The target was RelE, the toxin of a bacterial addiction module, and the binder was a nanobody. The site combined an exposed strand edge with a neighbouring helical surface. No experiments were involved, so every structure and every effect on binding described here was a computational prediction.

Target sequence: MAWRVEYSAAALKTLRRLDPPIQRRITSFIETRVVDDPRHVGKAMRGDQRAWRYRVGNFRLICDIHDASRTVFVVRIGDRKEVYR

Starting nanobody, numbered sequentially rather than by an antibody scheme: QVQLVESGGGLVQAGGSLRLSCAASGYLSDDSVMGWYRQAPGKERELVAGISKKQVITYYADSVKGRFTISRDNAKNTVYLQMNSLKPEDTAVYYCAATEFGFSGEPYWGQGTQVTVSS

Structure prediction before any mutation:
Amino acid sequence: MAWRVEYSAAALKTLRRLDPPIQRRITSFIETRVVDDPRHVGKAMRGDQRAWRYRVGNFRLICDIHDASRTVFVVRIGDRKEVYR
Amino acid sequence: QVQLVESGGGLVQAGGSLRLSCAASGYLSDDSVMGWYRQAPGKERELVAGISKKQVITYYADSVKGRFTISRDNAKNTVYLQMNSLKPEDTAVYYCAATEFGFSGEPYWGQGTQVTVSS
Repeated sequence: MAWRVEYSAAALKTLRRLDPPIQRRITSFIETRVVDDPRHVGKAMRGDQRAWRYRVGNFRLICDIHDASRTVFVVRIGDRKEVYR
Repeated sequence: QVQLVESGGGLVQAGGSLRLSCAASGYLSDDSVMGWYRQAPGKERELVAGISKKQVITYYADSVKGRFTISRDNAKNTVYLQMNSLKPEDTAVYYCAATEFGFSGEPYWGQGTQVTVSS
């Protein structure tokens, strides 16, 4: 069963402010890399198999991976200087 | 130009279900998103749910998670919103929307369909 991705309200708000080329780059990464195997790319956060982080250029996607529903939930998207606050 | 035609609104009791449909005519790129906004009287129009053309990426407003499901039939250029466990606060005019580039930019809008949930 293929993986799906769902944006939080916060992630969507950030995404909507980004320049279209950057939005396309993030979307493409999701559609080609994350949904293929969400743990083959990115890194676990705090040793947690559920909490995951992806890097797309200067942006970070902070995610929760839900195996039962095969859904990656994007909690936050932010510039490198903001995402760890 | 893209035209959007909604259907499926109506009056329903709390706890009930409705299924909205929105047929799009015209061209939408592979980067497009279709979705649903709603506007209750005196409130701003809010995004309820959205789905990418490839059907991989979705969004749900927190107020509808677990109750509403968005789906898309690309062969018919149609998006659906299955609304379950309806509450009086879901009462609004629901607008189909389509954007050219992800969730950004000014959407093409449908005419709206009224959903009324009685207690």

The target's strand ran from R4 to Y7, and its helices presented L12, L15, R16, P20, Q23, R24, T27, I30 and E31. In the starting model, the binder's CDR2 paired with that strand, V56 forming backbone hydrogen bonds with V5, and T58 with V5 and Y7. Binder I57 rested against target Y7, I30 and E31, and binder Y59 against the stretch from Y7 to L12. In CDR3, F103 lay on target Y7, L12 and R16. Binder Y37 and S104 hydrogen-bonded to R16 and Q23 respectively, while binder K54 and K65 formed salt bridges with E31 and E6. Each variant was made from, and compared with, the best design so far, called the incumbent.

The first variant was D31→F/F101→S/E106→D, which was predicted to help binding and became the incumbent. In CDR1, F31 leaned on target R24 as the aspartate had, offering a flat ring to the arginine side chain. In CDR3, S101 only grazed target Q23 and R24, like the phenylalanine before it, and position 106 stayed clear of the target. Binder K54 also gained packing against E31, and binder S104 against R16. No single mutation could be credited.

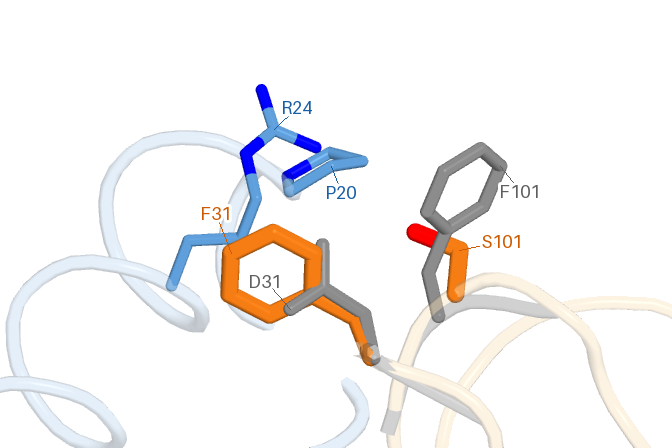
D31→F and F101→S near target P20 and R24, with old side chains in gray, new ones in orange and target residues in blue. Dashes in these pictures mark polar contacts in a single prediction; the text follows the consensus of the predictions, so the two can differ.

T58→V/F103→R/S104→V, within the binding region, strongly disfavored binding in the prediction, and the model could no longer place the binder reliably. T58 had paired with the target strand, F103 had covered target Y7 and L12, and S104 had hydrogen-bonded to Q23. A charge on that nonpolar patch and the loss of the serine hydroxyl were both plausible costs.

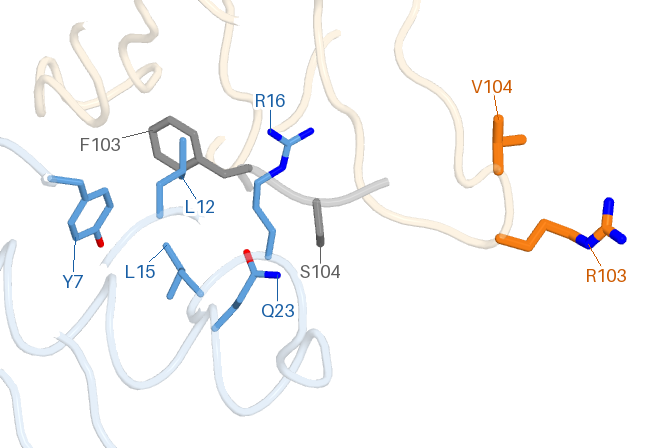
F103→R and S104→V laid onto the incumbent's pose, with target Y7, L12, L15, R16 and Q23.

Following F31→I/Y59→N/S101→Q, the binder was expected to bind far less tightly, and it had no dependable position on the target. The variant gave up the ring against target R24 and the ring across S8, A9 and L12, while lengthening a peripheral CDR3 side chain. Small, polar asparagine probably covered A9 and L12 poorly, although its effect was not isolated.

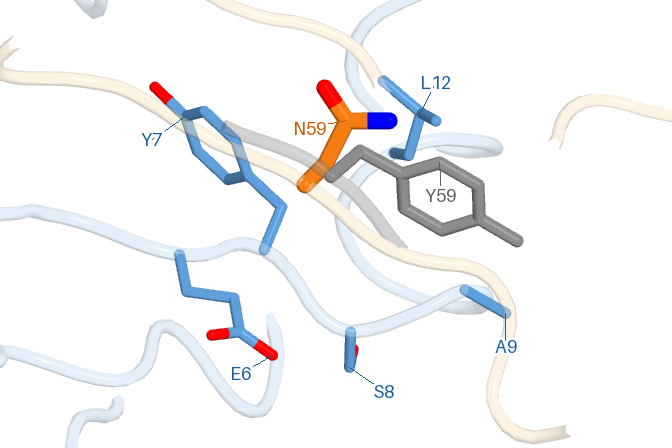
Y59→N beside target Y7, S8, A9 and L12.

When F103→K was introduced into the incumbent, predicted binding declined sharply and the complex became uncertain. This mutation stood alone, so the loss belonged to position 103. Phenylalanine had set its ring against target Y7 and L12. Lysine offered a thin, flexible chain and a positive charge close to target R16, apparently a poor match for this patch.

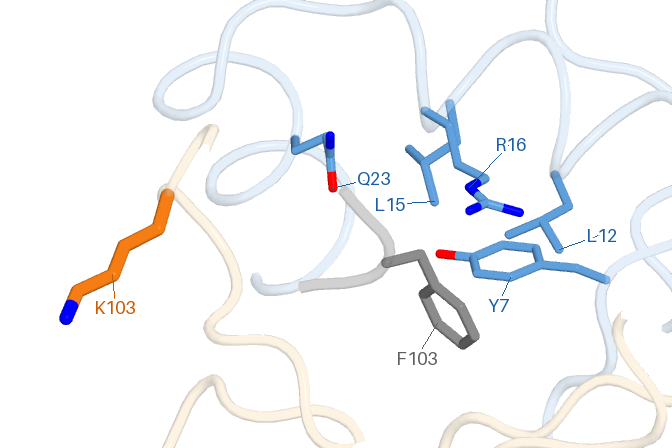
F103→K laid onto the incumbent's pose, with target Y7, L12, L15 and R16.

With Y59→L/G102→V made, the binder was predicted to bind much worse, and no trustworthy arrangement emerged. Leucine kept position 59 hydrophobic but lacked the flat surface that had spanned target S8, A9 and L12. Valine added bulk and backbone restraint where G102 had only brushed target Q23. This variant alone could not tell the two effects apart.

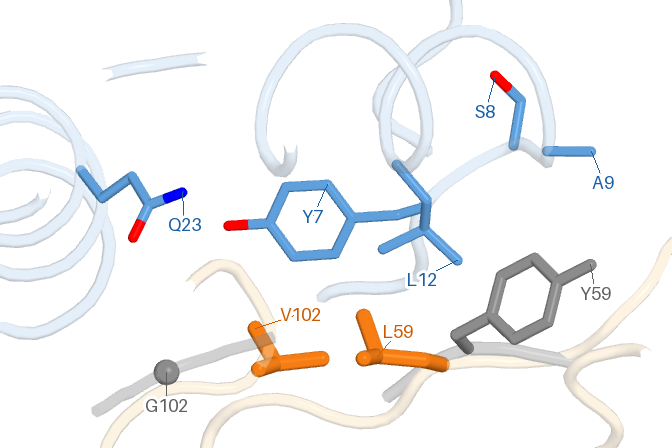
Y59→L and G102→V with target S8, A9, L12 and Q23.

Next came F103→V, which badly hurt predicted binding and left the binder's placement unresolved. Valine carried no charge, so hydrophobicity alone was evidently not enough here. Its short, branched side chain probably could not reach across target Y7 and L12 as the ring had.

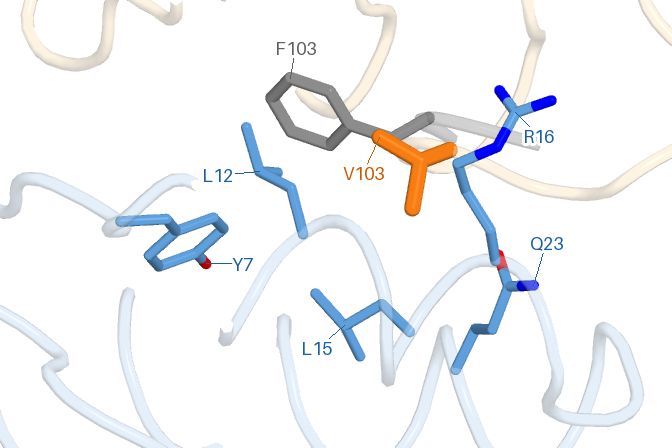
F103→V facing target Y7, L12, L15 and R16.

S52→G, in CDR2, strongly disfavored modelled binding. Serine had only skimmed target E31, and glycine made no lasting contact. Elsewhere, binder Y37 lost its hydrogen bond to R16, and binder K54 and S104 lost their packing on E31 and R16. New hydrogen bonds from binder T58 to the V5 backbone and binder S101 to R24, plus F103 packing on R16, did not compensate. The serine may have mattered by holding CDR2 in shape.

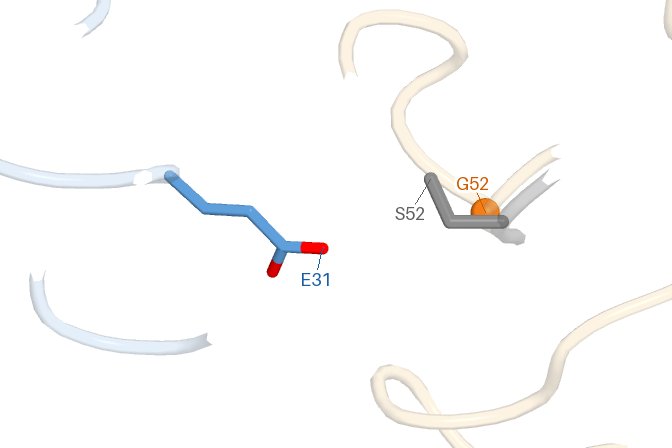
S52→G near target E31.

Following S104→R, the binder was predicted to bind less tightly. Serine had rested on target R16 and hydrogen-bonded to Q23. Arginine kept the R16 contact and reached further, touching P20, hydrogen-bonding to the L18 backbone and forming a salt bridge with D19, but the Q23 bond disappeared. The added contacts may not have repaid that loss and the cost of fixing a long cation beside R16.

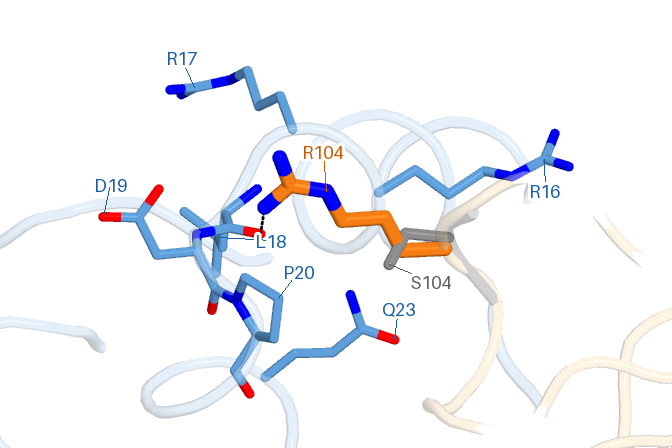
S104→R among target R16, L18, D19, P20 and Q23.

When F31→D/T58→H was introduced, computed binding fell steeply. H58 preserved the backbone bonds to target V5 and Y7 and added contact with R4. The restored D31 scarcely reached target R24, despite their opposite charges, and binder S104 came away from R16. Weaker packing at R24 may have contributed, as may the loss of threonine, which suits an extended strand.

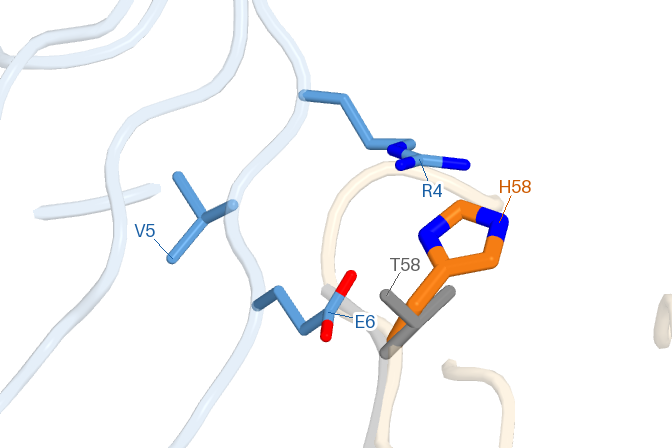
T58→H alongside target R4, V5 and E6.

With T58→M/Y59→W/F103→S in place, the binder was expected to bind far worse, and the model settled on no reliable complex. Both CDR2 residues along the target strand grew larger, while serine removed the ring from target Y7 and L12. Given the single mutations at 103, that removal could have been enough, so little was learned about M58 or W59.

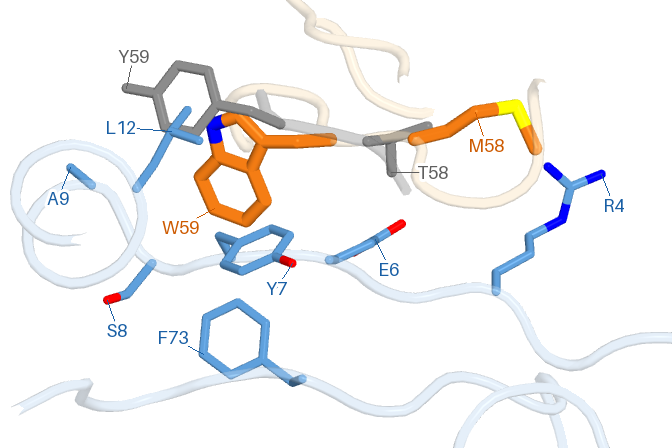
Y59→W and T58→M with target R4, E6, Y7, A9 and L12.

The next variant, F31→I/S101→F/G105→D, hurt predicted binding. I31 made only glancing contact with target R24, where phenylalanine had lain against it, and F101 was as marginal as the serine. D105 formed a salt bridge with target R16, which glycine had not contacted, and binder K54 formed one with E31, while binder S104 lost its packing on R16. The new ion pairs seemed not to offset the lost packing.

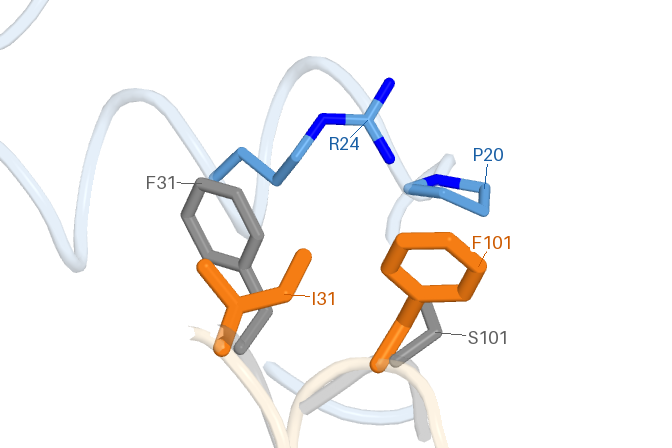
S101→F and F31→I near target P20 and R24.

T58→I/Y59→F, on the strand-pairing segment of CDR2, heavily disfavored binding in the model. I58 retained the backbone bonds to target V5 and Y7, but F59 touched only L12, whereas tyrosine had also covered S8 and A9. Both mutations looked conservative, yet each removed a hydroxyl. The narrower contact at 59 was a possible cause, though a cost from I58 could not be excluded.

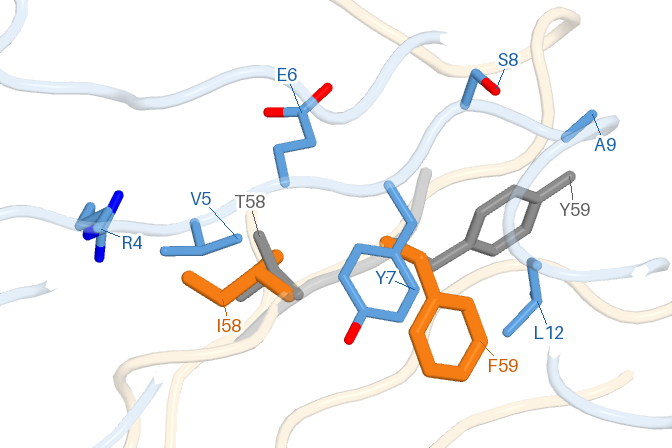
Y59→F and T58→I along target R4 to A9, with L12.

Following F31→L/T58→G/F103→P, the binder was predicted to bind much more weakly, with no credible docking position. The rings against target R24 and against Y7 and L12 were both gone. Glycine probably loosened the pairing with the target strand, and proline would have constrained the CDR3 backbone where it had hydrogen-bonded to R16.

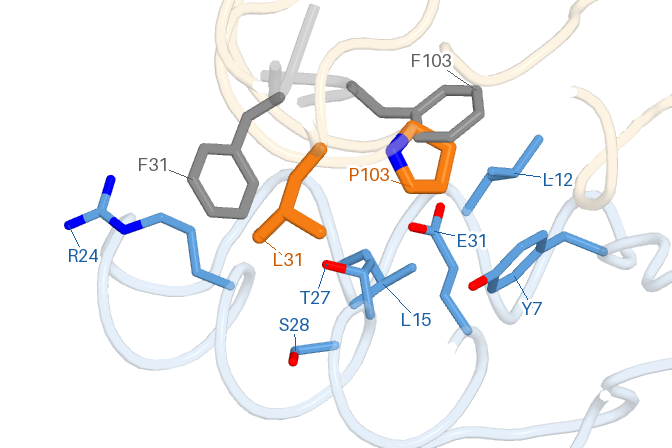
F103→P and F31→L with target Y7, L12, L15, R24 and T27.

When Q55→G was introduced, predicted binding improved, and this variant became the incumbent. Neither residue at this CDR2 position made a persistent contact with the target, and binder V56 and S104 actually lost packing on E31 and R16. The contacts therefore did not explain the gain. Glycine may have eased the turn leading into the paired strand.

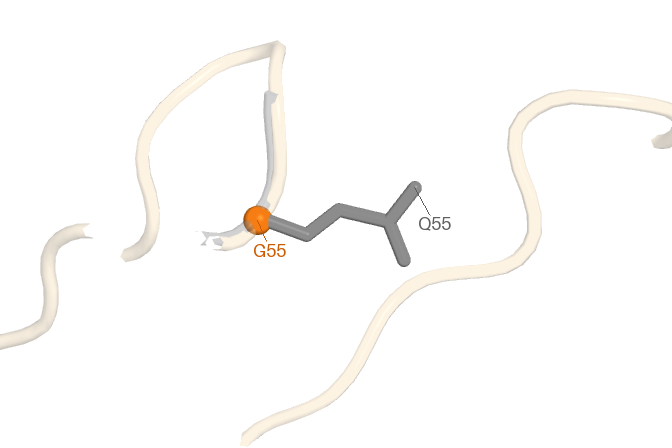
Q55→G, with no target residue close enough to be drawn.

With F31→M/K54→F/F103→Y made, the binder was expected to bind far worse, and its position on the target became doubtful. Methionine replaced the ring at target R24, and phenylalanine removed the positive charge beside target E31. Tyrosine kept a ring at 103 but brought a hydroxyl to the largely nonpolar patch at Y7 and L12. Any of these could have been responsible.

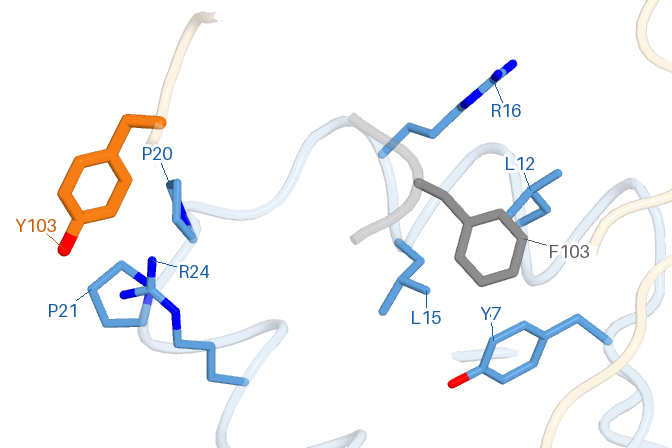
F103→Y laid onto the incumbent's pose, with target Y7, L12, L15 and R16.

Then came G102→V/F103→W, which helped predicted binding and became the incumbent. V102 packed against target Q23, which glycine had hardly reached. W103 kept the contacts with target Y7 and L12 and the backbone hydrogen bond to R16, and added packing on L15 and a backbone hydrogen bond to Q23. Binder S104 regained its contact with R16. The larger ring plausibly filled the patch better, though neither mutation was tested alone. Valine's success in this pair made Y59→L the likelier culprit in the earlier Y59→L/G102→V variant.

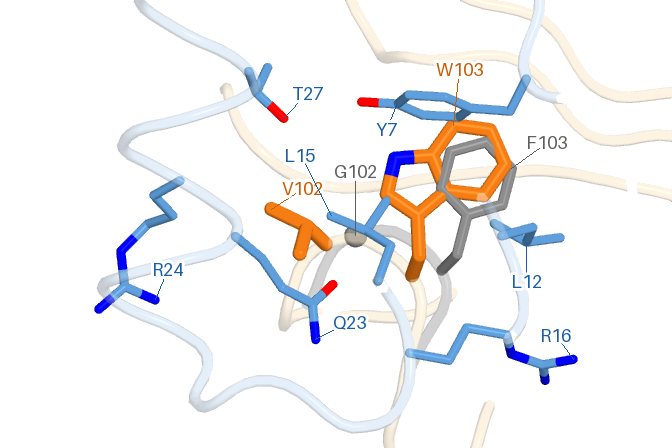
F103→W and G102→V with target Y7, L12, L15, R16 and Q23.

That variant was the best overall, carrying D31→F, Q55→G, F101→S, G102→V, F103→W and E106→D. It was predicted to bind far better than the starting nanobody, with a confidently modelled interface.

Final sequence: QVQLVESGGGLVQAGGSLRLSCAASGYLSDFSVMGWYRQAPGKERELVAGISKKGVITYYADSVKGRFTISRDNAKNTVYLQMNSLKPEDTAVYYCAATESVWSGDPYWGQGTQVTVSS

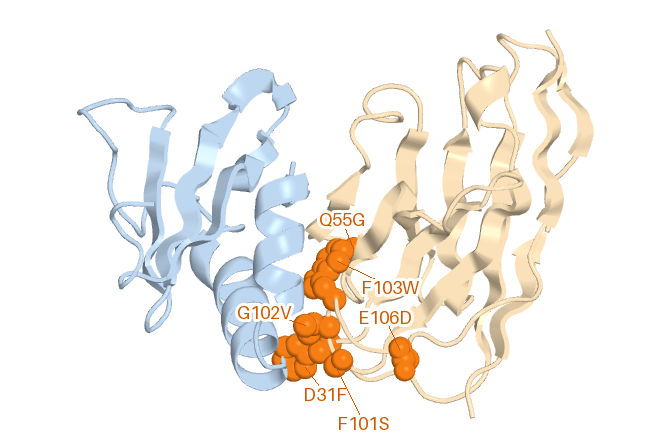
The whole final complex, with the target in pale blue, the binder in pale orange and side chains that differ from the start as orange spheres.

Taken together, the predictions favored a binder that paired with the target's strand edge and laid aromatic rings on its helices. Binder position 103 wanted a large, mostly nonpolar ring over target Y7, L12 and L15, best supplied by tryptophan alongside V102 on Q23. In CDR2, V56 and T58 carried the backbone pairing, I57 covered target Y7, T27, I30 and E31, and Y59 spanned S8, A9 and L12. Every variant that replaced T58 or Y59 fared much worse, although always with other mutations present. The favored design also had phenylalanine at 31 against target R24 and T27, lysine at 54 beside E31, Y37 bonded to R16 and a small hydrogen-bonding serine at 104 for Q23. Within CDR2, the models preferred serine at 52 and glycine at 55, despite their having little or no target contact.

The predictions argued against charged or small side chains at 103, glycine at 52 and arginine at 104. They also gave no support to trading close packing for extra salt bridges around target R16 and D19.